User: What surface does this 87-residue minibinder cover on its target, an acylphosphatase from Gemmatimonadota?

Target: MESIHIEIRGRVQGVGFRWFVVEKAEELSLAGWVRNTSHGSVEIAAAGQRDALERFEAAMKPGPRGARVEEVRRLAAITPDSLPARFEIVR

Starting binder: SLEEAKEEFAEASGRKIAAFDQKYDQLLEEAAARGGGFSAEQRRRARELRDLYLAQQEAMRRVEEEGLSEDEVRELIREAEEGEAAL

Predicted structure:
């Protein structure tokens, strides 16, 4: 089990991005969470199989209808076991 | 015109999606004020919001990818506005 920790920048809040992320994570059987940050970005931590995480991260670049993704940034590593098994939207 | 209807649909869809996000943020704030975690009632509400979001995304796909008539697009506008009012 591997993990990714990323921040999505652009026009990404108020456009259903967190719901899009949950849908993709569930399709790919990923653990983790997603949240809106106070500075207008979306932050994601996810864990699962390497190929699933690669497909998940690739899906973030187009995002959902209505979003404009300008940048996907890698953040500090997170231990996979620390993430919620049921992928969820958090505060 | 069909193009005008599509523009109106995009605006209505955007308002509805933003309203879903705002309602969900309210649930998160309420749970945090009680020490975290959704109540059973909040979980039901969260599922309802998610279902409404998914239905709206499907409507957006149809407008973009299917050759809908102006009347069909205007029906989707009415549905989006009705769903937003019910929030």
């Amino acid at each position: 089990m591997e993990s990714i920790h990323i921040e999505i920048r652009g026009r990404v809040q108020g456009v259903g991005f967190r719901w899009f992320v949950v849908e993709k994570a569930e399709e790919l059987s990923l653990a983790g969470w997603v949240r809106n940050t106070s500075h207008g970005s979306v932050e994601i931590a996810a864990a699962g199989q390497r190929d699933a995480l690669e497909r998940f991260e690739a899906a973030m670049k187009p995002g959902p209808r209505g979003a404009r993704v300008e940048e996907v940034r890698r953040l500090a590593a997170i231990t996979p076991d620390s993430l919620p098994a049921r992928f969820e939207i958090v505060r | 015109s069909l193009e005008e209807a599509k523009e109106e649909f995009a605006e209505a869809s955007g308002r509805k999606i933003a309203a879903f996000d705002q309602k969900y943020d309210q649930l998160l704030e309420e749970a945090a004020a009680r020490g975290g975690g959704f109540s059973a009632e909040q979980r039901r509400r969260a599922r309802e919001l998610r279902d409404l979001y998914l239905a709206q995304q499907e409507a957006m796909r149809r407008v973009e990818e299917e050759g809908l008539s102006e009347d069909e697009v205007r029906e989707l506008i009415r549905e989006a506005e009705e769903g937003e009012a019910a929030l």

Reply: The binder's first two helices cover a target helix bearing Arg18, Trp19, Glu23 and Glu26, along with target loops at Gly14 to Gly16, around Arg65, and at Ile89 to Arg91. All structures and binding effects here are model predictions, so experiments might show otherwise.

User: In the first trial, is Y53F bad news for binding?

Reply: No, it's good news: predicted binding improves. On binder helix 2, Tyr53 rests against target Gly16 and Trp19 and hydrogen-bonds to the Gly16 backbone. Phe53 gives up that bond, keeps the packing and adds target Phe20, while binder Gln57 gains contact with target Arg65. This patch seems to suit a ring without the hydroxyl. Y53F enters the parent sequence, the best design so far, on which each trial builds.

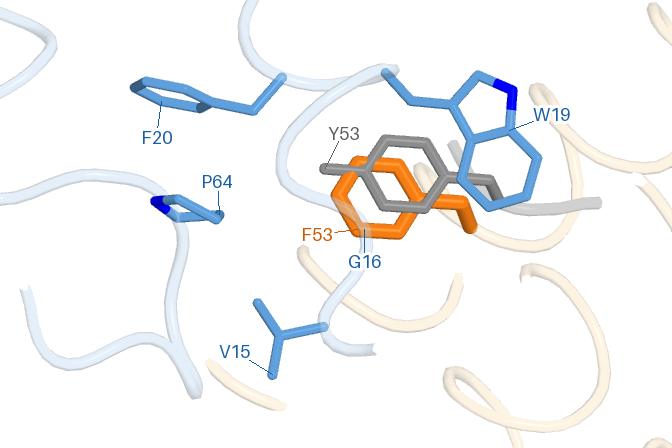
Y53F near target Gly16, Trp19 and Phe20, with the old side chain gray, the new one orange and target residues blue. These views use one predicted model apiece and draw its polar contacts as dashes; the text counts only contacts that most of the models share.

User: Determine whether binding rises after E29Q with R50S.

Reply: No, it falls sharply in the prediction. On binder helix 1, Gln29 loses the salt bridge Glu29 makes with target Arg91. On helix 2, Arg50 lies against target Trp19 and pairs with Glu23 and Glu26, whereas serine only grazes Trp19. Lost charge pairing is a likely cause, though neither edit can be singled out.

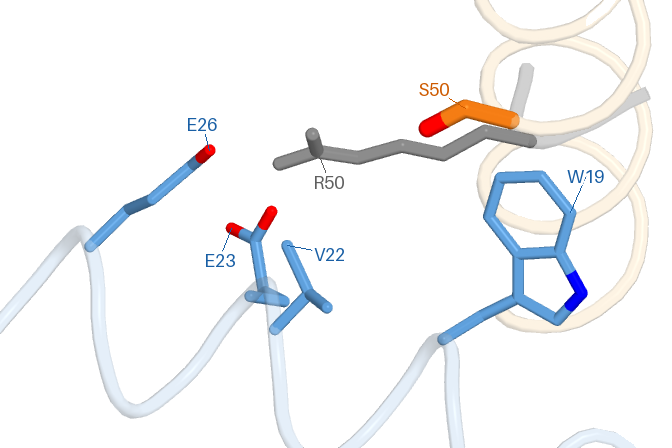
R50S beside target Trp19, Glu23 and Glu26.

User: Does A59V improve the fit with the target?

Reply: Yes, in that predicted binding improves. Neither alanine nor valine at this helix 2 position touches the target consistently, so the contacts don't explain the gain. A59V joins the parent sequence.

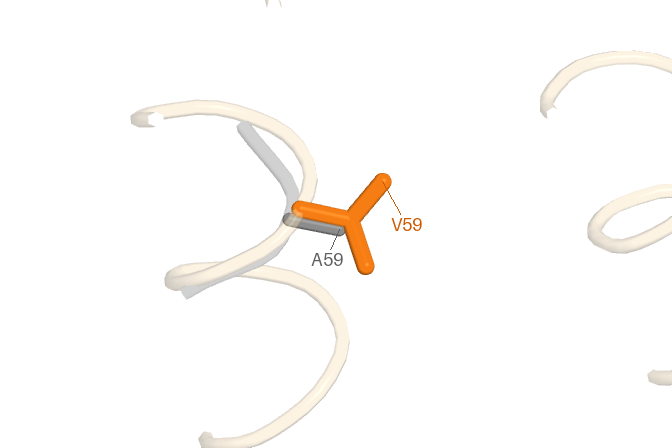
A59V, with no target residue close enough to be drawn.

User: Do D21W and Y24V together give stronger binding than the parent sequence?

Reply: No, computed binding weakens greatly. On binder helix 1, Asp21 touches target Gly14 and forms a salt bridge with Arg18, while Tyr24 lies against target Trp19 and Ile89. The edited binder cannot be placed reliably, so its contacts are unknown. Swapping a small acid for a bulky ring, shrinking the tyrosine, or both could be responsible.

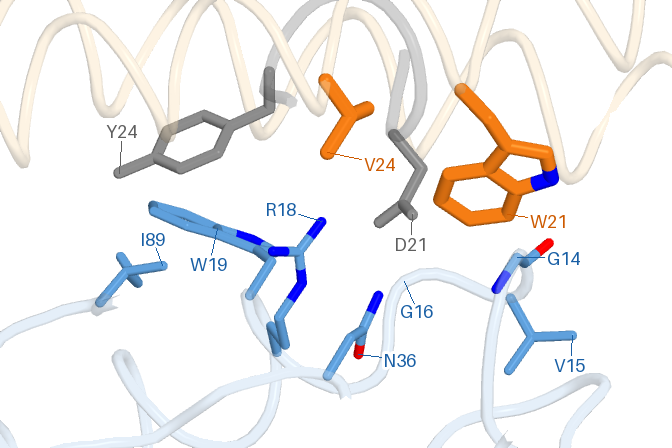
D21W and Y24V near target Gly14, Arg18, Trp19 and Ile89.

User: Is F53G bad news for binding?

Reply: Yes, predicted binding worsens. Phe53 covers target Gly16, Trp19 and Phe20, but glycine hardly reaches Trp19. Neighbouring contacts shift too: binder Leu54 gains target Trp19 as Leu49 loses it, and binder Arg50 loses its salt bridge to target Glu23. Removing the ring probably leaves a gap, and glycine may also loosen the helix.

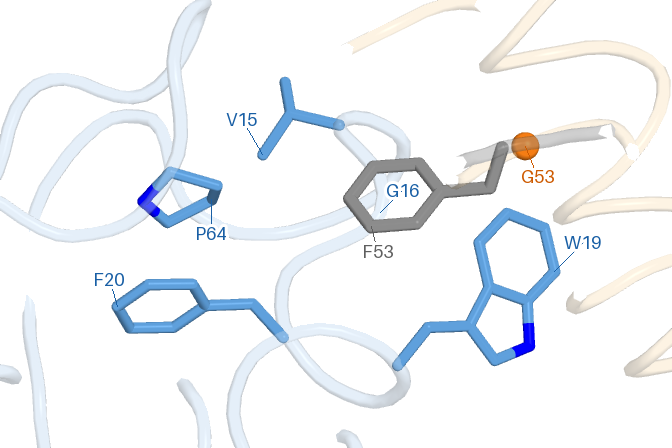
F53G facing target Gly16, Trp19 and Phe20.

User: Determine whether binding rises after I17F.

Reply: No, it is predicted to fall steeply. Both side chains touch target Val15 from helix 1. Binder Ala18 and Asp21 gain hydrogen bonds to the target's Gly14 backbone, but binder Phe20 leaves target Trp19, and binder Gln57 stops packing against target Arg65. The larger ring may shift how the binder sits.

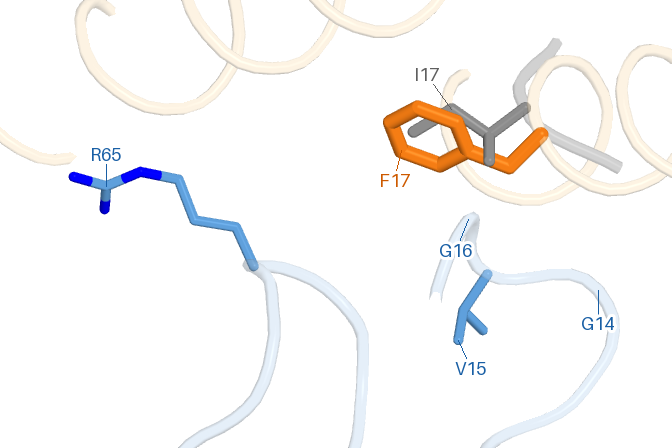
I17F beside target Gly14, Val15 and Arg65.

User: Do D25Y and R50Y improve complementarity at the interface?

Reply: No, modelled binding is much worse. In the parent sequence, Asp25 on helix 1 pairs with target Arg18, and Arg50 pairs with target Glu23 and Glu26. No dependable arrangement emerges with the tyrosines. Losing these charges plausibly matters, but the edits' shares cannot be separated.

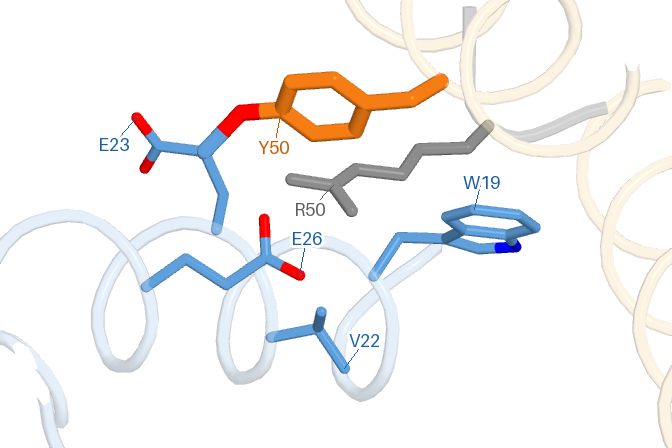
R50Y near target Trp19, Glu23 and Glu26.

User: Does D21Q bring stronger binding than the parent sequence?

Reply: No, predicted binding roughly matches it. Glutamine replaces the salt bridge to target Arg18 with a hydrogen bond and touches target Gly16 and Trp19 as well as Gly14. Binder Leu28 loses contact with target Arg91. A neutral polar residue can apparently stand in for the acid, but the parent sequence keeps Asp21.

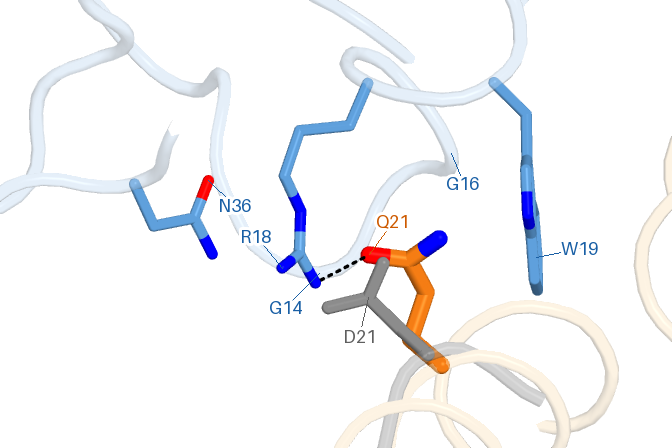
D21Q among target Gly14, Gly16, Arg18 and Trp19.

User: Is F53A bad news for the binder?

Reply: Yes, binding is expected to weaken. Alanine still touches target Trp19 but loses the target's Gly16 and Phe20. Packing also lapses between binder Leu49 and target Trp19, and between binder Gln57 and target Arg65. A methyl group seems a poor substitute for the ring's broad face.

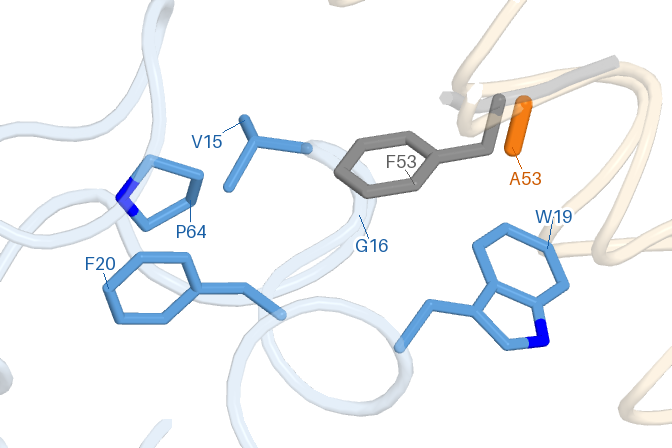
F53A beside target Gly16, Trp19 and Phe20.

User: Determine whether binding rises after E84L.

Reply: No, it stays about flat in the prediction. Position 84 lies on binder helix 3, where neither residue makes lasting contact with the target, which may be why removing the charge matters little. The edit is not kept.

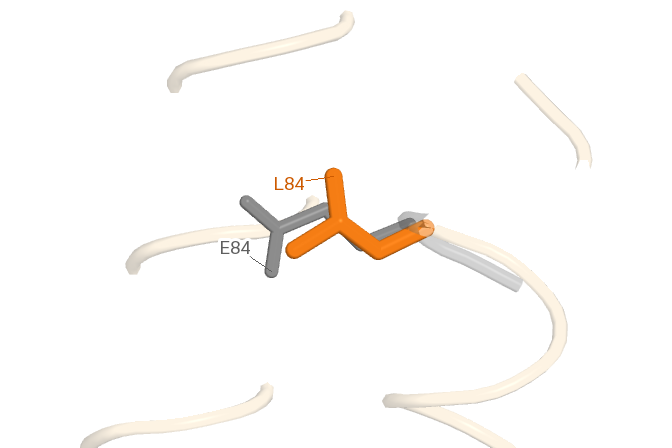
E84L, with no target residue near enough to show.

User: Does F53M improve complementarity with the target?

Reply: No, computed binding worsens greatly. Methionine reaches target Gly16 and Trp19 but misses target Phe20. The binder's own Phe20 and Leu49 come off target Trp19, and its Leu28 comes off target Arg91. Hydrophobicity alone appears insufficient here, though the contacts don't clearly explain why methionine fares worse than glycine or alanine.

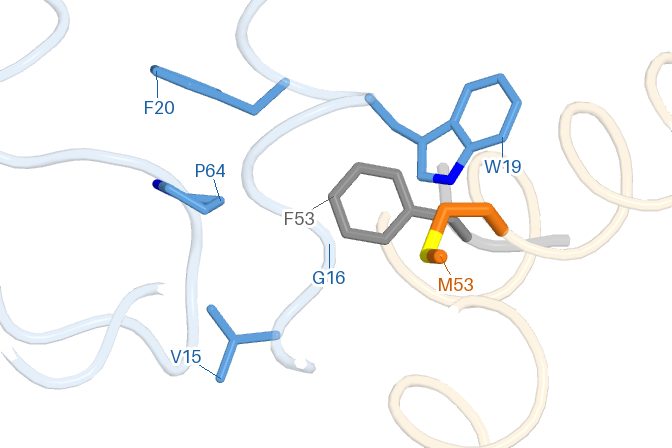
F53M near target Gly16, Trp19 and Phe20.

User: Does R50W give stronger binding than the parent sequence?

Reply: No, predicted binding is far weaker. Tryptophan lies against target Trp19 and Glu26 but cannot form arginine's salt bridges. Binder Asp21 gains hydrogen bonds to target Gly14 and Trp19, while binder Phe20 and Leu54 lose target Trp19 and Glu23, respectively. This lone edit suggests that the acidic patch needs a positive partner, consistent with the paired trials containing R50S and R50Y.

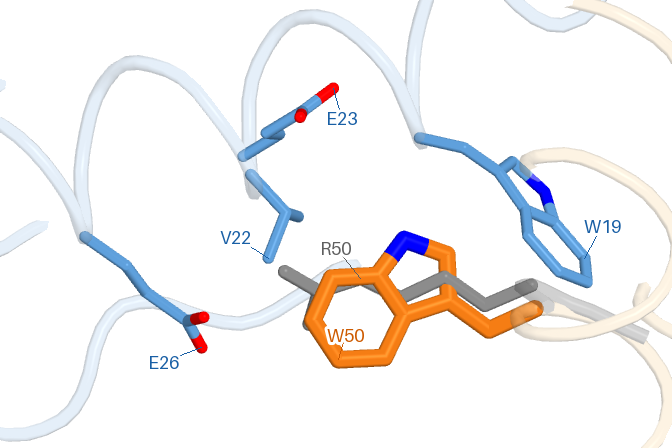
R50W facing target Trp19, Glu23 and Glu26.

User: Is R61T bad news for binding?

Reply: Yes, modelled binding declines. Arg61 on binder helix 2 rests against target Arg65, and threonine keeps that contact while adding a hydrogen bond. The contacts therefore don't account for the decline.

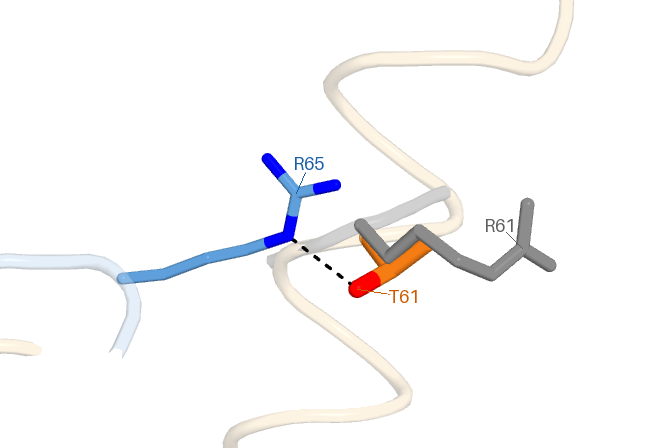
R61T beside target Arg65.

User: Determine whether binding rises after F53W.

Reply: No, predicted binding stays about level. Tryptophan preserves the contacts with target Gly16, Trp19 and Phe20 and extends to Pro64. That supports a preference for a largely nonpolar aromatic ring, with no evident reward for extra size. Phe53 stays in the parent sequence.

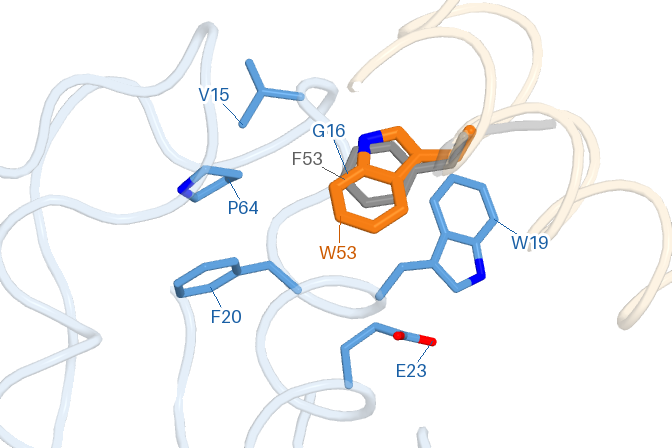
F53W among target Gly16, Trp19, Phe20 and Pro64.

User: Does L54I improve the fit at the interface?

Reply: No, computed binding is essentially unchanged. Both side chains lean on target Glu23 from helix 2, so this contact seems to tolerate different branching. Leu54 is retained.

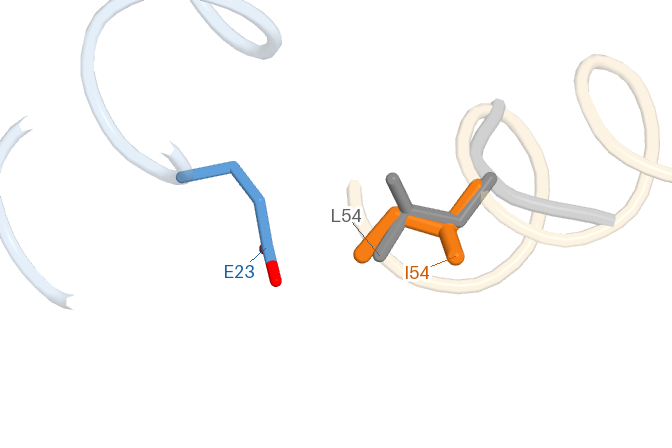
L54I next to target Glu23.

User: Do Q57N and E65Q bring stronger binding than the parent sequence?

Reply: No, binding is predicted to weaken. Both helix 2 positions engage target Arg65: binder Gln57 lies against it and hydrogen-bonds to its backbone, while binder Glu65 forms a salt bridge with it. The shorter Asn57 only brushes it, and neutral Gln65 holds no consistent contact. Lost reach, lost charge or both may be the cause.

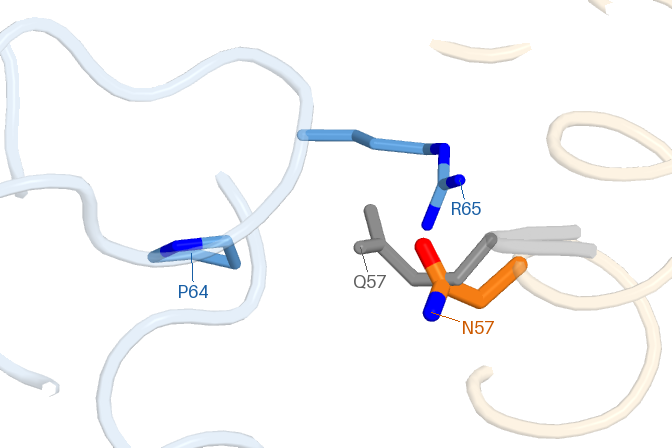
Q57N near target Pro64 and Arg65.

User: Is Q57Y bad news for binding?

Reply: Yes, very bad news in the prediction. Tyrosine keeps the packing and backbone hydrogen bond at target Arg65 and adds Pro64. However, binder Leu49 loses target Trp19, and binder Leu54 loses target Glu23. Accommodating the ring may displace the earlier part of helix 2.

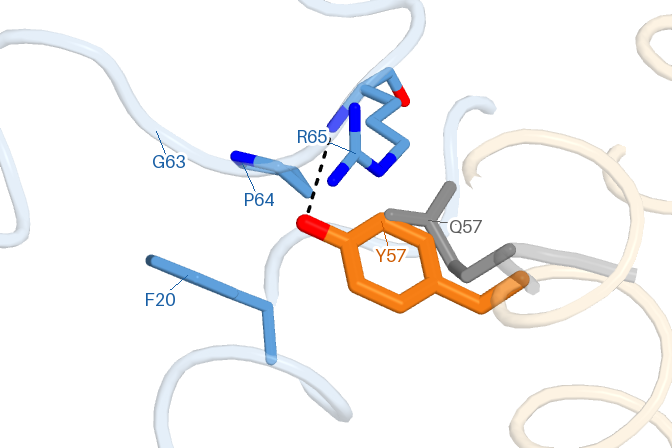
Q57Y beside target Phe20, Pro64 and Arg65.

User: Determine whether binding rises after F20L with L28Q.

Reply: Yes, predicted binding rises. On binder helix 1, Leu20 keeps the contact that phenylalanine makes with target Trp19. Gln28 still touches target Arg91 and adds a hydrogen bond to target Arg18. An amide may suit those arginines better, or leucine may fit Trp19 better, but the trial isolates neither. Both edits join the parent sequence.

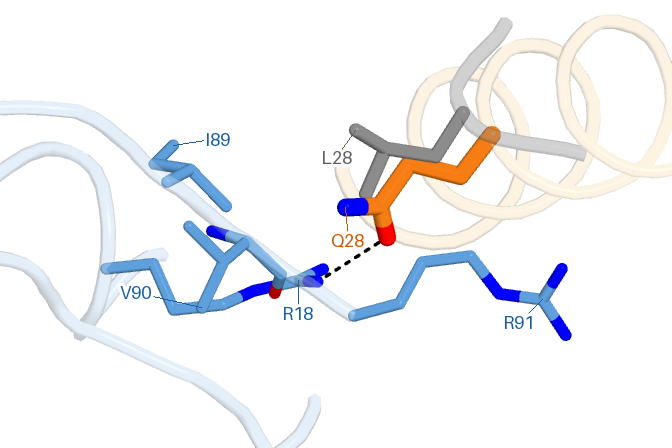
L28Q near target Arg18, Val90 and Arg91.

User: Which design is best overall?

Reply: The one carrying Y53F, A59V, F20L and L28Q. It is predicted to bind far better than the starting binder, and its interface is modelled with confidence.

Final binder: SLEEAKEEFAEASGRKIAALDQKYDQLQEEAAARGGGFSAEQRRRARELRDLFLAQQEVMRRVEEEGLSEDEVRELIREAEEGEAAL

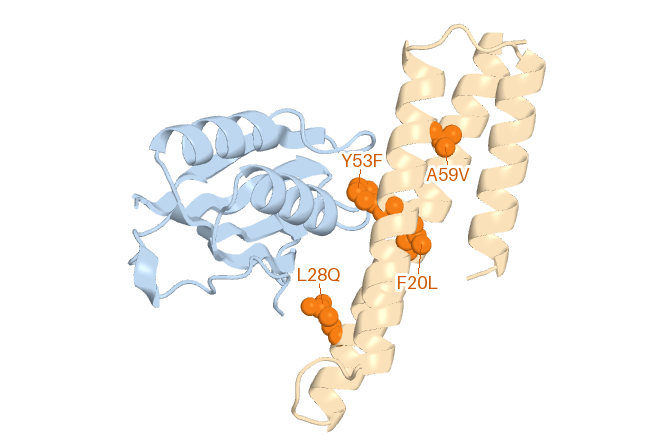
The whole final complex, with the target pale blue, the binder pale orange and side chains that differ from the start as orange spheres.

User: What does this target want from a binder?

Reply: The predictions favor packing around target Trp19, supplied by binder Leu20, Tyr24, Leu49, Arg50 and Phe53. Binder position 53 does best with phenylalanine or tryptophan, both of which also reach target Phe20. Leucine and isoleucine serve about equally at 54, and valine is favored at 59 for reasons the contacts leave open.

Around that centre, they favor polar partners for the target's charges. Binder Arg50 meets target Glu23 and Glu26. Aspartate or glutamine at binder position 21 meets target Arg18, as do binder Asp25 and Gln28, although those are changed only in paired trials. Binder Gln57, Arg61, Glu64 and Glu65 surround target Arg65.

In the binder, the predictions argue against small or flexible side chains at 53, removing the charge at 50, threonine at 61, and bulky rings at 17 or 57. An added local contact is not enough to justify an edit, especially when packing around target Trp19 is lost in exchange.